# Fitting a helical minibinder to a DUF5069 protein

How do you cover a greasy patch with charged edges? This site on a DUF5069 domain-containing protein from Verrucomicrobiota presents phenylalanine, leucine and valine side chains among acidic and basic ones. A binder has to bury the nonpolar surface without leaving polar groups stranded.

Target sequence: MFDAKDSAFLAGSGCTTQELFDFVDDCLGYGDFDFETVLEVTAIRREYFLNVMHGKPSGRVVQMSELPAKSAMVDGIAWLPRLIAKARIKLRGEMNPDLMYGCAGDRPFLREHGMTLPQFLQLVRDKGDDNRAIVEAVKKAAVRN

Starting binder, 77 residues: SEFERLRAAQRAAVAEVRRYLEEHPDASVEEASREIRRIYDRNAAEVLRNASPAVRRRHEDDVRLNVLLVALVRKLR

Computed backbone of the complex, before any changes:
Amino acid sequence: MFDAKDSAFLAGSGCTTQELFDFVDDCLGYGDFDFETVLEVTAIRREYFLNVMHGKPSGRVVQMSELPAKSAMVDGIAWLPRLIAKARIKLRGEMNPDLMYGCAGDRPFLREHGMTLPQFLQLVRDKGDDNRAIVEAVKKAAVRN
Amino acid sequence: SEFERLRAAQRAAVAEVRRYLEEHPDASVEEASREIRRIYDRNAAEVLRNASPAVRRRHEDDVRLNVLLVALVRKLR
Repeated sequence: MFDAKDSAFLAGSGCTTQELFDFVDDCLGYGDFDFETVLEVTAIRREYFLNVMHGKPSGRVVQMSELPAKSAMVDGIAWLPRLIAKARIKLRGEMNPDLMYGCAGDRPFLREHGMTLPQFLQLVRDKGDDNRAIVEAVKKAAVRN
Repeated sequence: SEFERLRAAQRAAVAEVRRYLEEHPDASVEEASREIRRIYDRNAAEVLRNASPAVRRRHEDDVRLNVLLVALVRKLR
């Protein structure tokens, strides 16, 4: 599928061919595939790669054991610490093939809190290391939902 | 603001592409690619009239990514 020109294009956008393949394949497997979500998430990653990482890939792949537990809480909100970590990993292009931003746990969590996958990724991109600001924004979005 | 306007145009384009693909499930990748370009360019025409080189490159990259995505989805299905 991916010839050399396509692979070079993806690399220049901060995305490997394997990463795009895995993301699309995983999205198709959940049965609620959405071109808009894939395109927007990838575009946010590209902006981060070019403007925050200055076009230099991290070269790192995060292991599943490095993530907060699914039960980890912040302000009594389970899942959110894990999701924040995954969003940061997604932005940096460090996703393990067995790890997905937008998995079966992420999607209903975000739906409950009035956010989409691209909106949450953008939020994490905008707030950087400010965990408190991210948590407060999620709480506000949930109230408006 | 220039990027925000482009992003709004892209959202509209992507929604239109989704409808196109739904309505034309048998379109070839080549046919879909040409139509995706047309849809994107139409939706972004105003923004691109006086766009910076960075915004123009972003637009071109977004078109190319959508084309790649369509090809990939077709292969995986």

All structures and outcomes here were computed rather than measured, with changes in binding reflecting how a structure prediction model rated each variant's interface.

The binder's third helix made most of the starting contacts, with help from its first. A script chose the substitutions, and each variant was compared with its parent, the best design up to that point. Substitutions always refer to the binder.

## 1. R7E+L72H

Binder R7 only grazed target Q122, while L72 sat against target F2, L20, F21 and V24. For this variant, predicted affinity fell relative to the parent, which was kept.

H72 no longer reached target L20, and E7 merely brushed target E47. Binder R11 also lost its salt bridge to target E40, and L76 lost some packing. A polar imidazole probably suited this nonpolar patch poorly, although the charge reversal may have contributed.

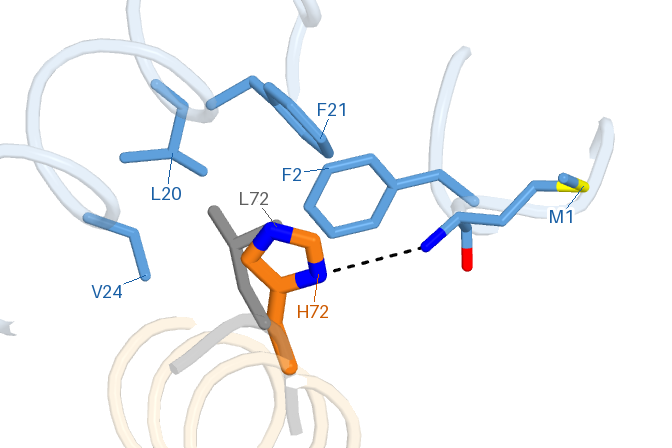
L72H by target F2, L20, F21 and V24, with the old side chain gray, the new one orange and target residues blue. Throughout, dashed lines are the polar contacts of just the one model drawn; some don't hold up in repeat predictions, and the text doesn't count them.

## 2. R64K+L68P

Binder R64 touched target F9, formed a salt bridge with D6 and hydrogen-bonded to the K5 backbone. L68 lay against target D6, F9 and L10. Together, the substitutions made predicted binding much worse and were dropped.

No reliable bound arrangement emerged. Proline lacks the amide hydrogen a helix needs, making it the likelier culprit, though the lysine was not tested alone.

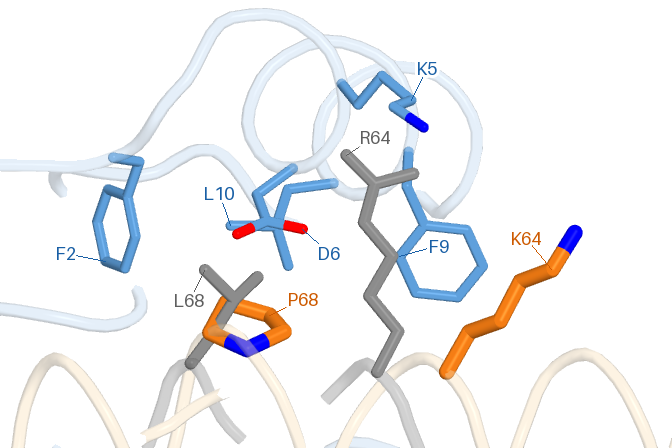
R64K+L68P near target K5, D6, F9 and L10.

## 3. L72I

Binder L72 occupied the patch formed by target F2, L20, F21 and V24. With isoleucine there, binding was expected to persist essentially unchanged, so the parent stayed.

I72 touched the same residues. Moving the branch point preserved size and hydrophobicity, which apparently sufficed.

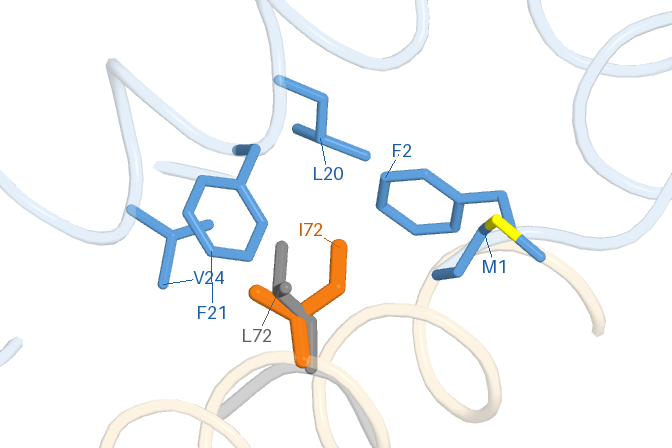
L72I beside target F2, L20, F21 and V24.

## 4. L21I

Binder L21, in the first helix, rested on target F35. The predicted effect of L21I was neutral, and it was not adopted.

I21 had no consistent target contact, and binder R18 lost its salt bridge to target E36. Both interactions therefore looked dispensable.

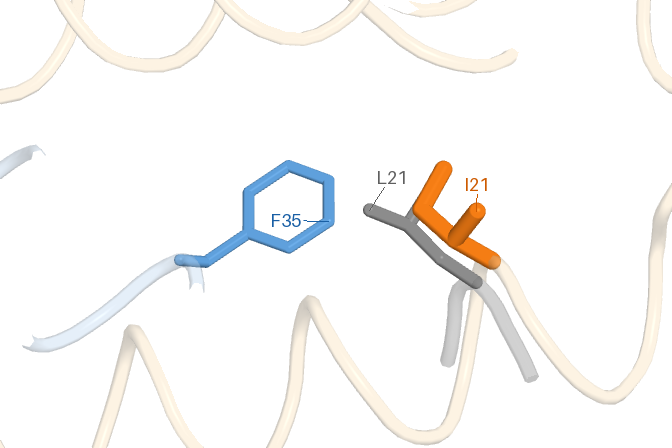
L21I near target F35.

## 5. D61H+N66M

Binder D61 lay against target F9, and N66 against target L39. Predicted affinity rose sharply for this variant, and it became the parent.

H61 packed on target F9 and R46 and hydrogen-bonded to S13 and R46. M66 spanned target F35 and L39. Removing a carboxylate from beside an aromatic ring and replacing an amide with a flexible nonpolar chain could both have eased burial, but neither can be credited separately.

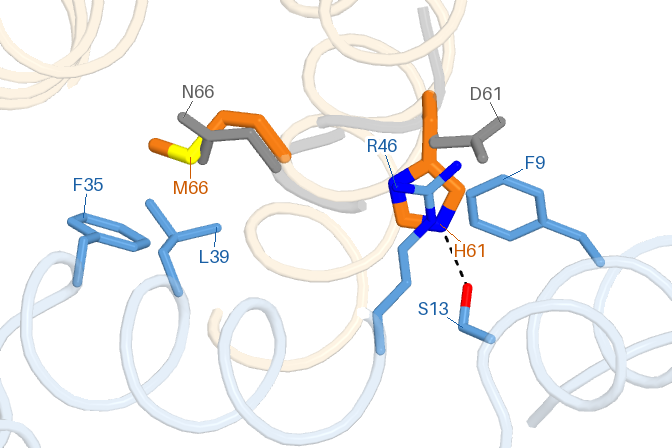
D61H+N66M among target F9, S13, F35, L39 and R46.

## 6. L65F+V73M

Binder L65 nestled among target F9, L39 and T42, while V73 touched target F33. Enlarging both worsened modelled binding, and neither was kept.

F65 additionally reached target L10 and L20, and M73 added target F35. A longer contact list did not mean a better fit. The extra bulk may have crowded the interface at either position.

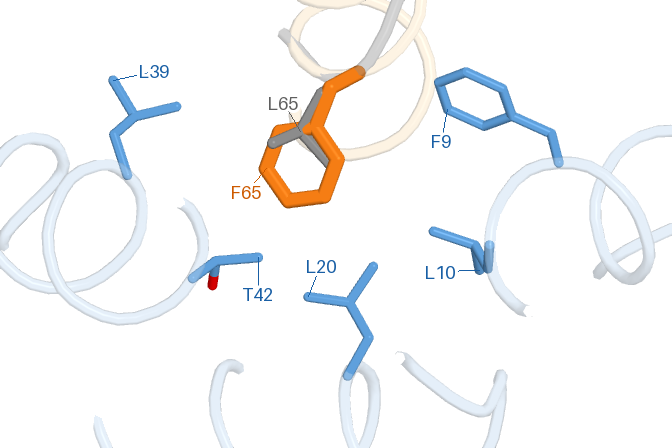
L65F with target F9, L10, L20, L39 and T42.

## 7. L65Q+R77H

Binder L65 contacted target F9, L39 and T42, and the terminal R77 leaned on target L28. When both were replaced, binding was expected to weaken, so the parent stood.

Q65 retained only target F9, and H77 made no stable contact. An amide was plausibly a poor substitute for leucine in these nonpolar surroundings, but losing the arginine could also explain the decline.

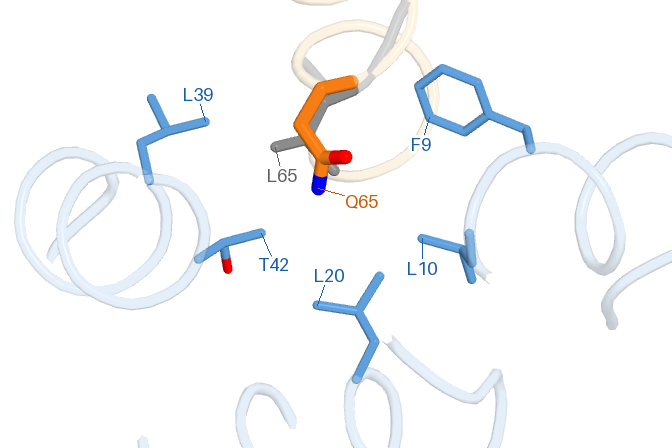
L65Q amid target F9, L39 and T42.

## 8. L65Y+L68Y

These binder leucines both touched target F9, with L65 also on L39 and T42, and L68 on D6 and L10. The prediction for the tyrosine pair was strongly unfavorable, and it was discarded.

Y65 reached target L10 and L20 and hydrogen-bonded to T42. Y68 gained target F2 and L20 but left F9, while binder R64 lost its bond to the target K5 backbone. Two large rings a helical turn apart probably overfilled the space, despite the new hydrogen bond.

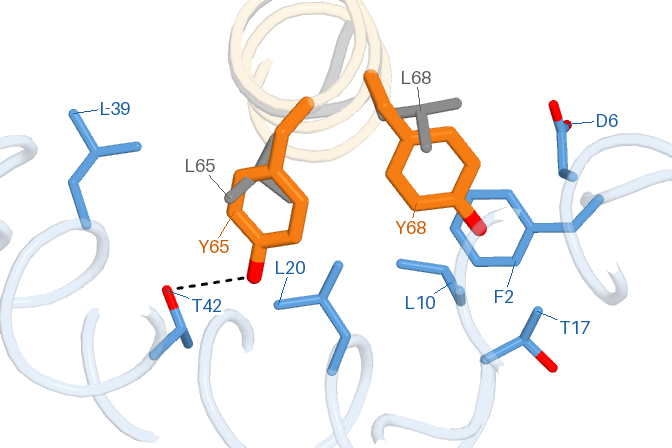
L65Y+L68Y with target F2, D6, L10, L20, L39 and T42.

## 9. H61T+L72F

Binder H61 packed on target F9 and R46, with hydrogen bonds to S13 and R46. L72 covered target F2, L20, F21 and V24. Predicted affinity stayed level, leaving the parent in place.

T61 kept the packing without the hydrogen bonds, and F72 traded target F2 for T17. Unless the changes offset each other, those bonds were not essential and position 72 had room for a nonpolar ring.

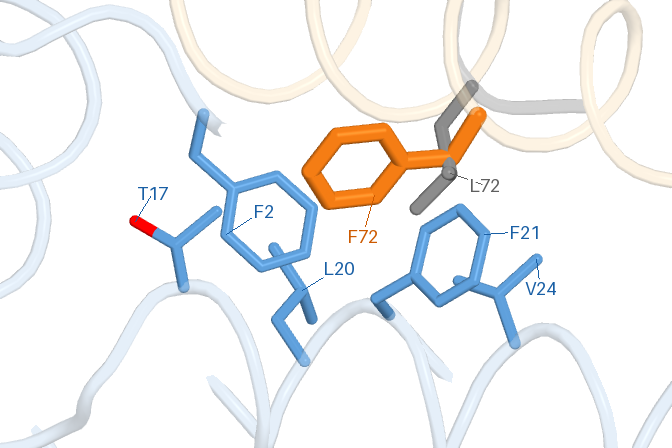
L72F beside target F2, T17, L20, F21 and V24.

## 10. L69Y

Binder L69 sat against target F35, V38 and L39. Tyrosine here made predicted binding far worse and was rejected.

Y69 gained target V24 and F33 but lost L39, and binder L65 came off target F9. This single substitution suggested a tight pocket, where a long ring with a polar tip disturbed neighboring packing.

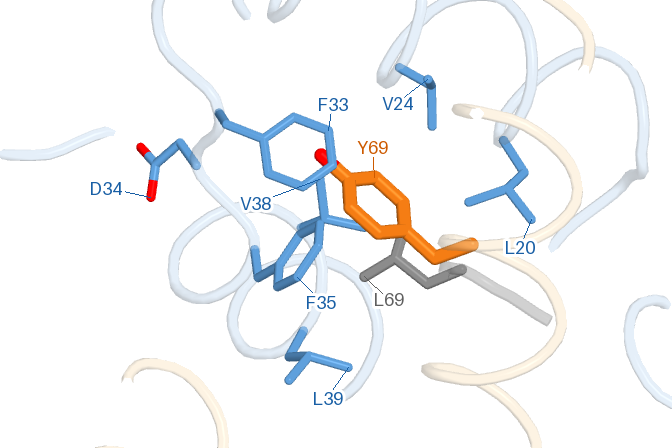
L69Y among target V24, F33, F35, V38 and L39.

## 11. R64K+M66P

Binder R64 touched target F9 and hydrogen-bonded to the K5 backbone, while M66 covered target F35 and L39. With these substitutions, binding was expected to weaken greatly, and the parent was retained.

P66 still touched both partners. K64 kept only F9, and binder H61 lost its bond to target S13. Those modest changes hardly explained the drop, so I suspect proline strained the helix, though lysine again accompanied it.

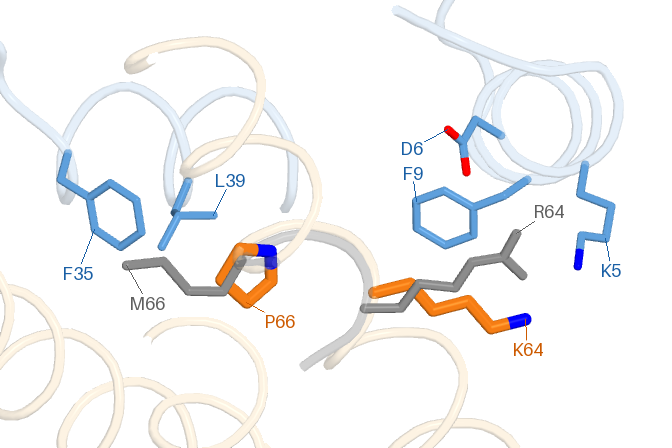
R64K+M66P near target K5, D6, F9, F35 and L39.

## 12. R64Y

The parent's R64 met the target at F9 and the K5 backbone. For R64Y the computed verdict was neutral, so arginine stayed.

Y64 packed on target K5, D6 and F9 and hydrogen-bonded to D6, including its backbone. This position evidently did not require positive charge, and the new interactions brought no clear advantage.

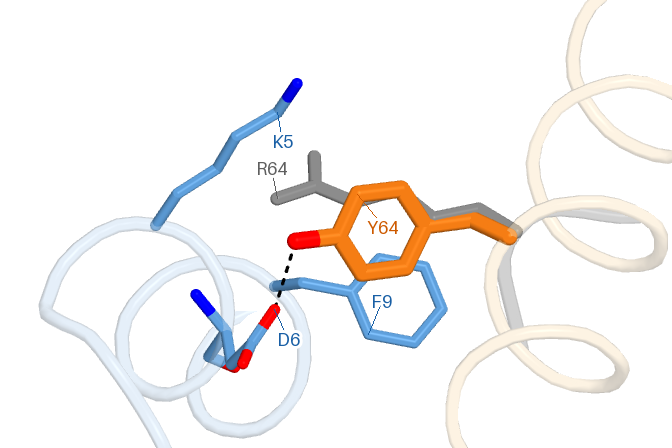
R64Y beside target K5, D6 and F9.

## 13. L65V+M66L

Binder L65 touched target F9, L39 and T42, and M66 touched target F35 and L39. Predicted affinity held about steady, and the parent was unchanged.

V65 and L66 preserved all those contacts. Staying aliphatic without adding bulk seemed acceptable at both positions.

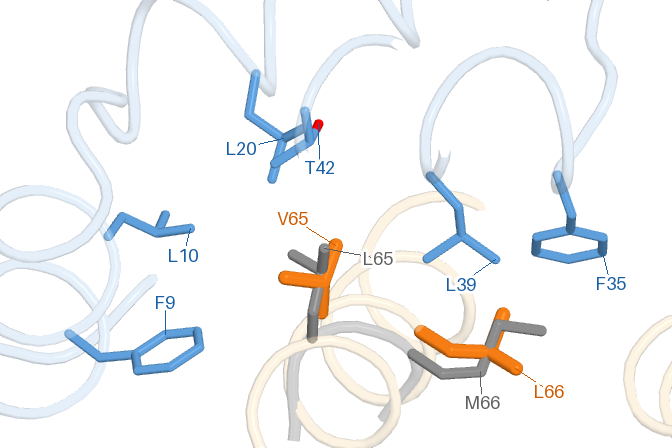
L65V+M66L against target F9, F35, L39 and T42.

## 14. R77F

Binder R77, just beyond the third helix, rested on target L28. Phenylalanine there worsened modelled binding severely and was not kept.

F77 found no lasting contact, and binder L76 lost target V24. Arginine may have positioned the helix end or complemented nearby target acids, but the contacts did not account for so large an effect.

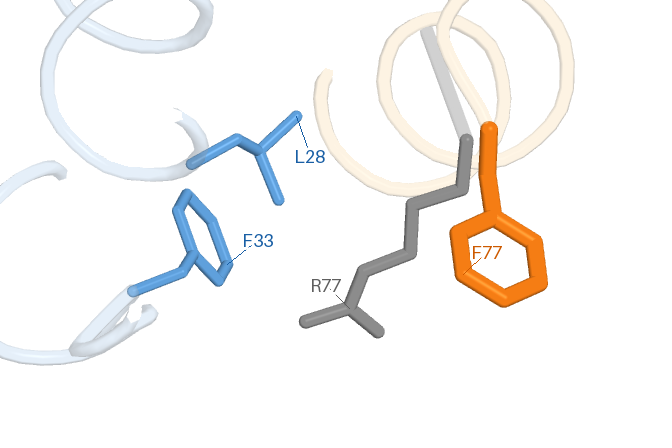
R77F near target L28 and F33.

## 15. A71G+K75A

Binder A71 had no regular target contact, and K75 touched target M1. With both shortened, binding was expected to strengthen, and this variant became the parent.

G71 remained out of contact and A75 still touched M1, so the contacts offered no explanation. Smaller side chains may have accommodated the target's N-terminus better, but their separate contributions were unknown.

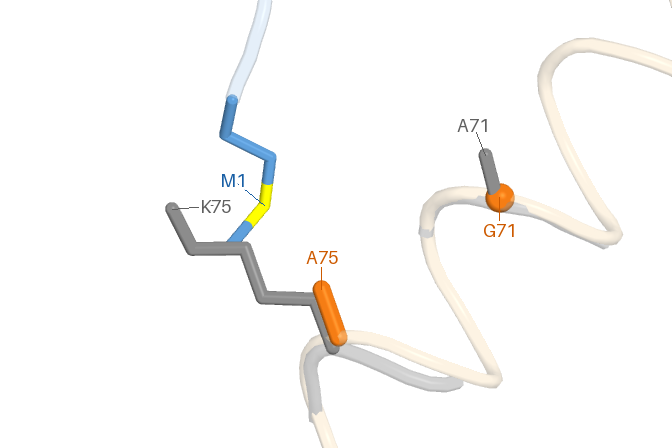
A71G+K75A near target M1.

## 16. L68V+L69H

In this parent, L68 touched target F2, D6, F9 and L10, and L69 touched target F33, F35, V38 and L39. The predicted effect of the pair was very unfavorable, and both leucines stayed.

V68 lost target F9 and L10. H69 gained target V24 but lost F33 and L39, and binder M66 also left L39. Valine was probably too short and histidine too polar, though either might have dominated.

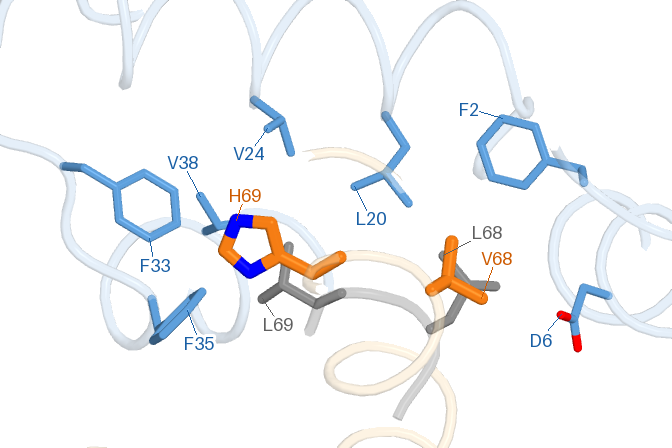
L68V+L69H with target F2, D6, V24, F33, F35 and V38.

## 17. L68N

Binder L68 bridged target F2, D6, F9 and L10. With asparagine in its place, predicted affinity fell steeply, and the parent was kept.

Like valine, N68 held only target F2 and D6. Binder L72 and A75 also lost target M1. This isolated change suggested that position 68 needed leucine's nonpolar reach toward target F9 and L10.

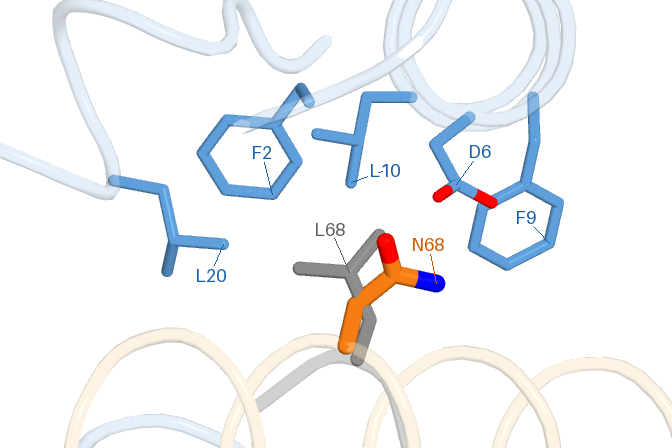
L68N beside target F2, D6, F9 and L10.

## 18. I36T

Binder I36, in the second helix, had no persistent contact with the target. Threonine there improved predicted binding and was carried forward.

T36 made no steady contact either, and binder R18 lost its packing on target F35. An indirect effect on the binder's helices was possible, but the contacts left the gain unexplained.

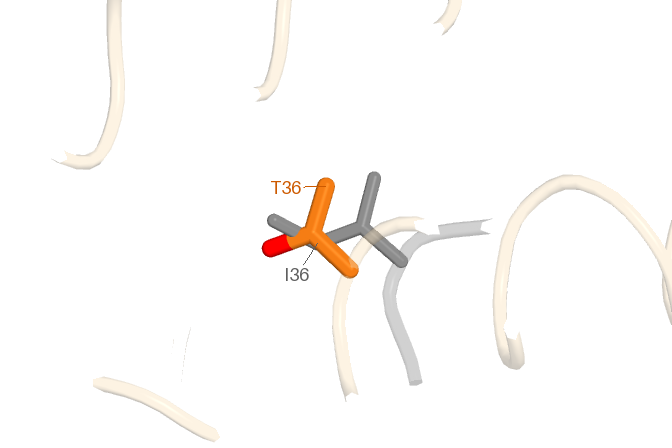
I36T, with no target residue close enough to be drawn.

## What this target wants from a binder

The best design carried I36T+D61H+N66M+A71G+K75A. Its interface was modelled with confidence, and its predicted binding was far better than the start's.

Final binder: SEFERLRAAQRAAVAEVRRYLEEHPDASVEEASRETRRIYDRNAAEVLRNASPAVRRRHEHDVRLMVLLVGLVRALR

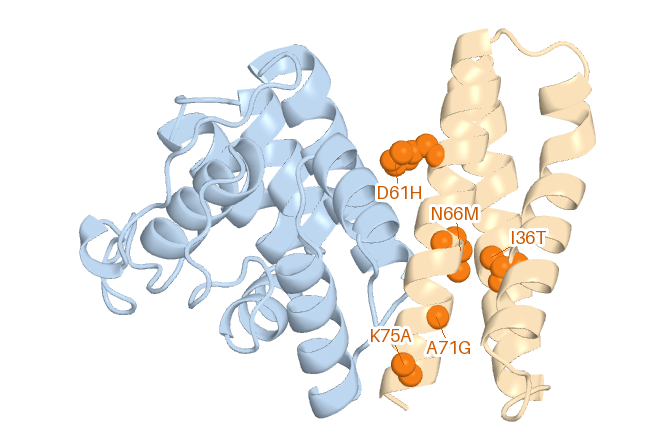
The final complex, with the target pale blue, the binder pale orange and side chains that differ from the start shown as orange spheres.

The predictions favored a nonpolar face on an unbroken third helix. Binder positions 68 and 69 looked most demanding, with leucine preferred against target F9 and L10 at the former and F35, V38 and L39 at the latter. Position 65 accepted leucine or valine, and 66 methionine or leucine. Position 72 tolerated leucine, isoleucine or phenylalanine against target L20, F21 and V24. Binder V70, V73 and L76 extended this face across target F35, F33 and L28.

At the edges, the predictions favored neutral histidine or threonine at 61, alongside a nonpolar 66, and allowed arginine or tyrosine at 64. They also favored keeping R77, the small pair at 71 and 75, and threonine at 36, for reasons that remained unclear.

The things to avoid, by these predictions, were proline within the binding helix, polar side chains on its buried face, and aromatic bulk at 65, 68 or 69. Matching the size and polarity of each pocket appeared to matter more than adding contacts.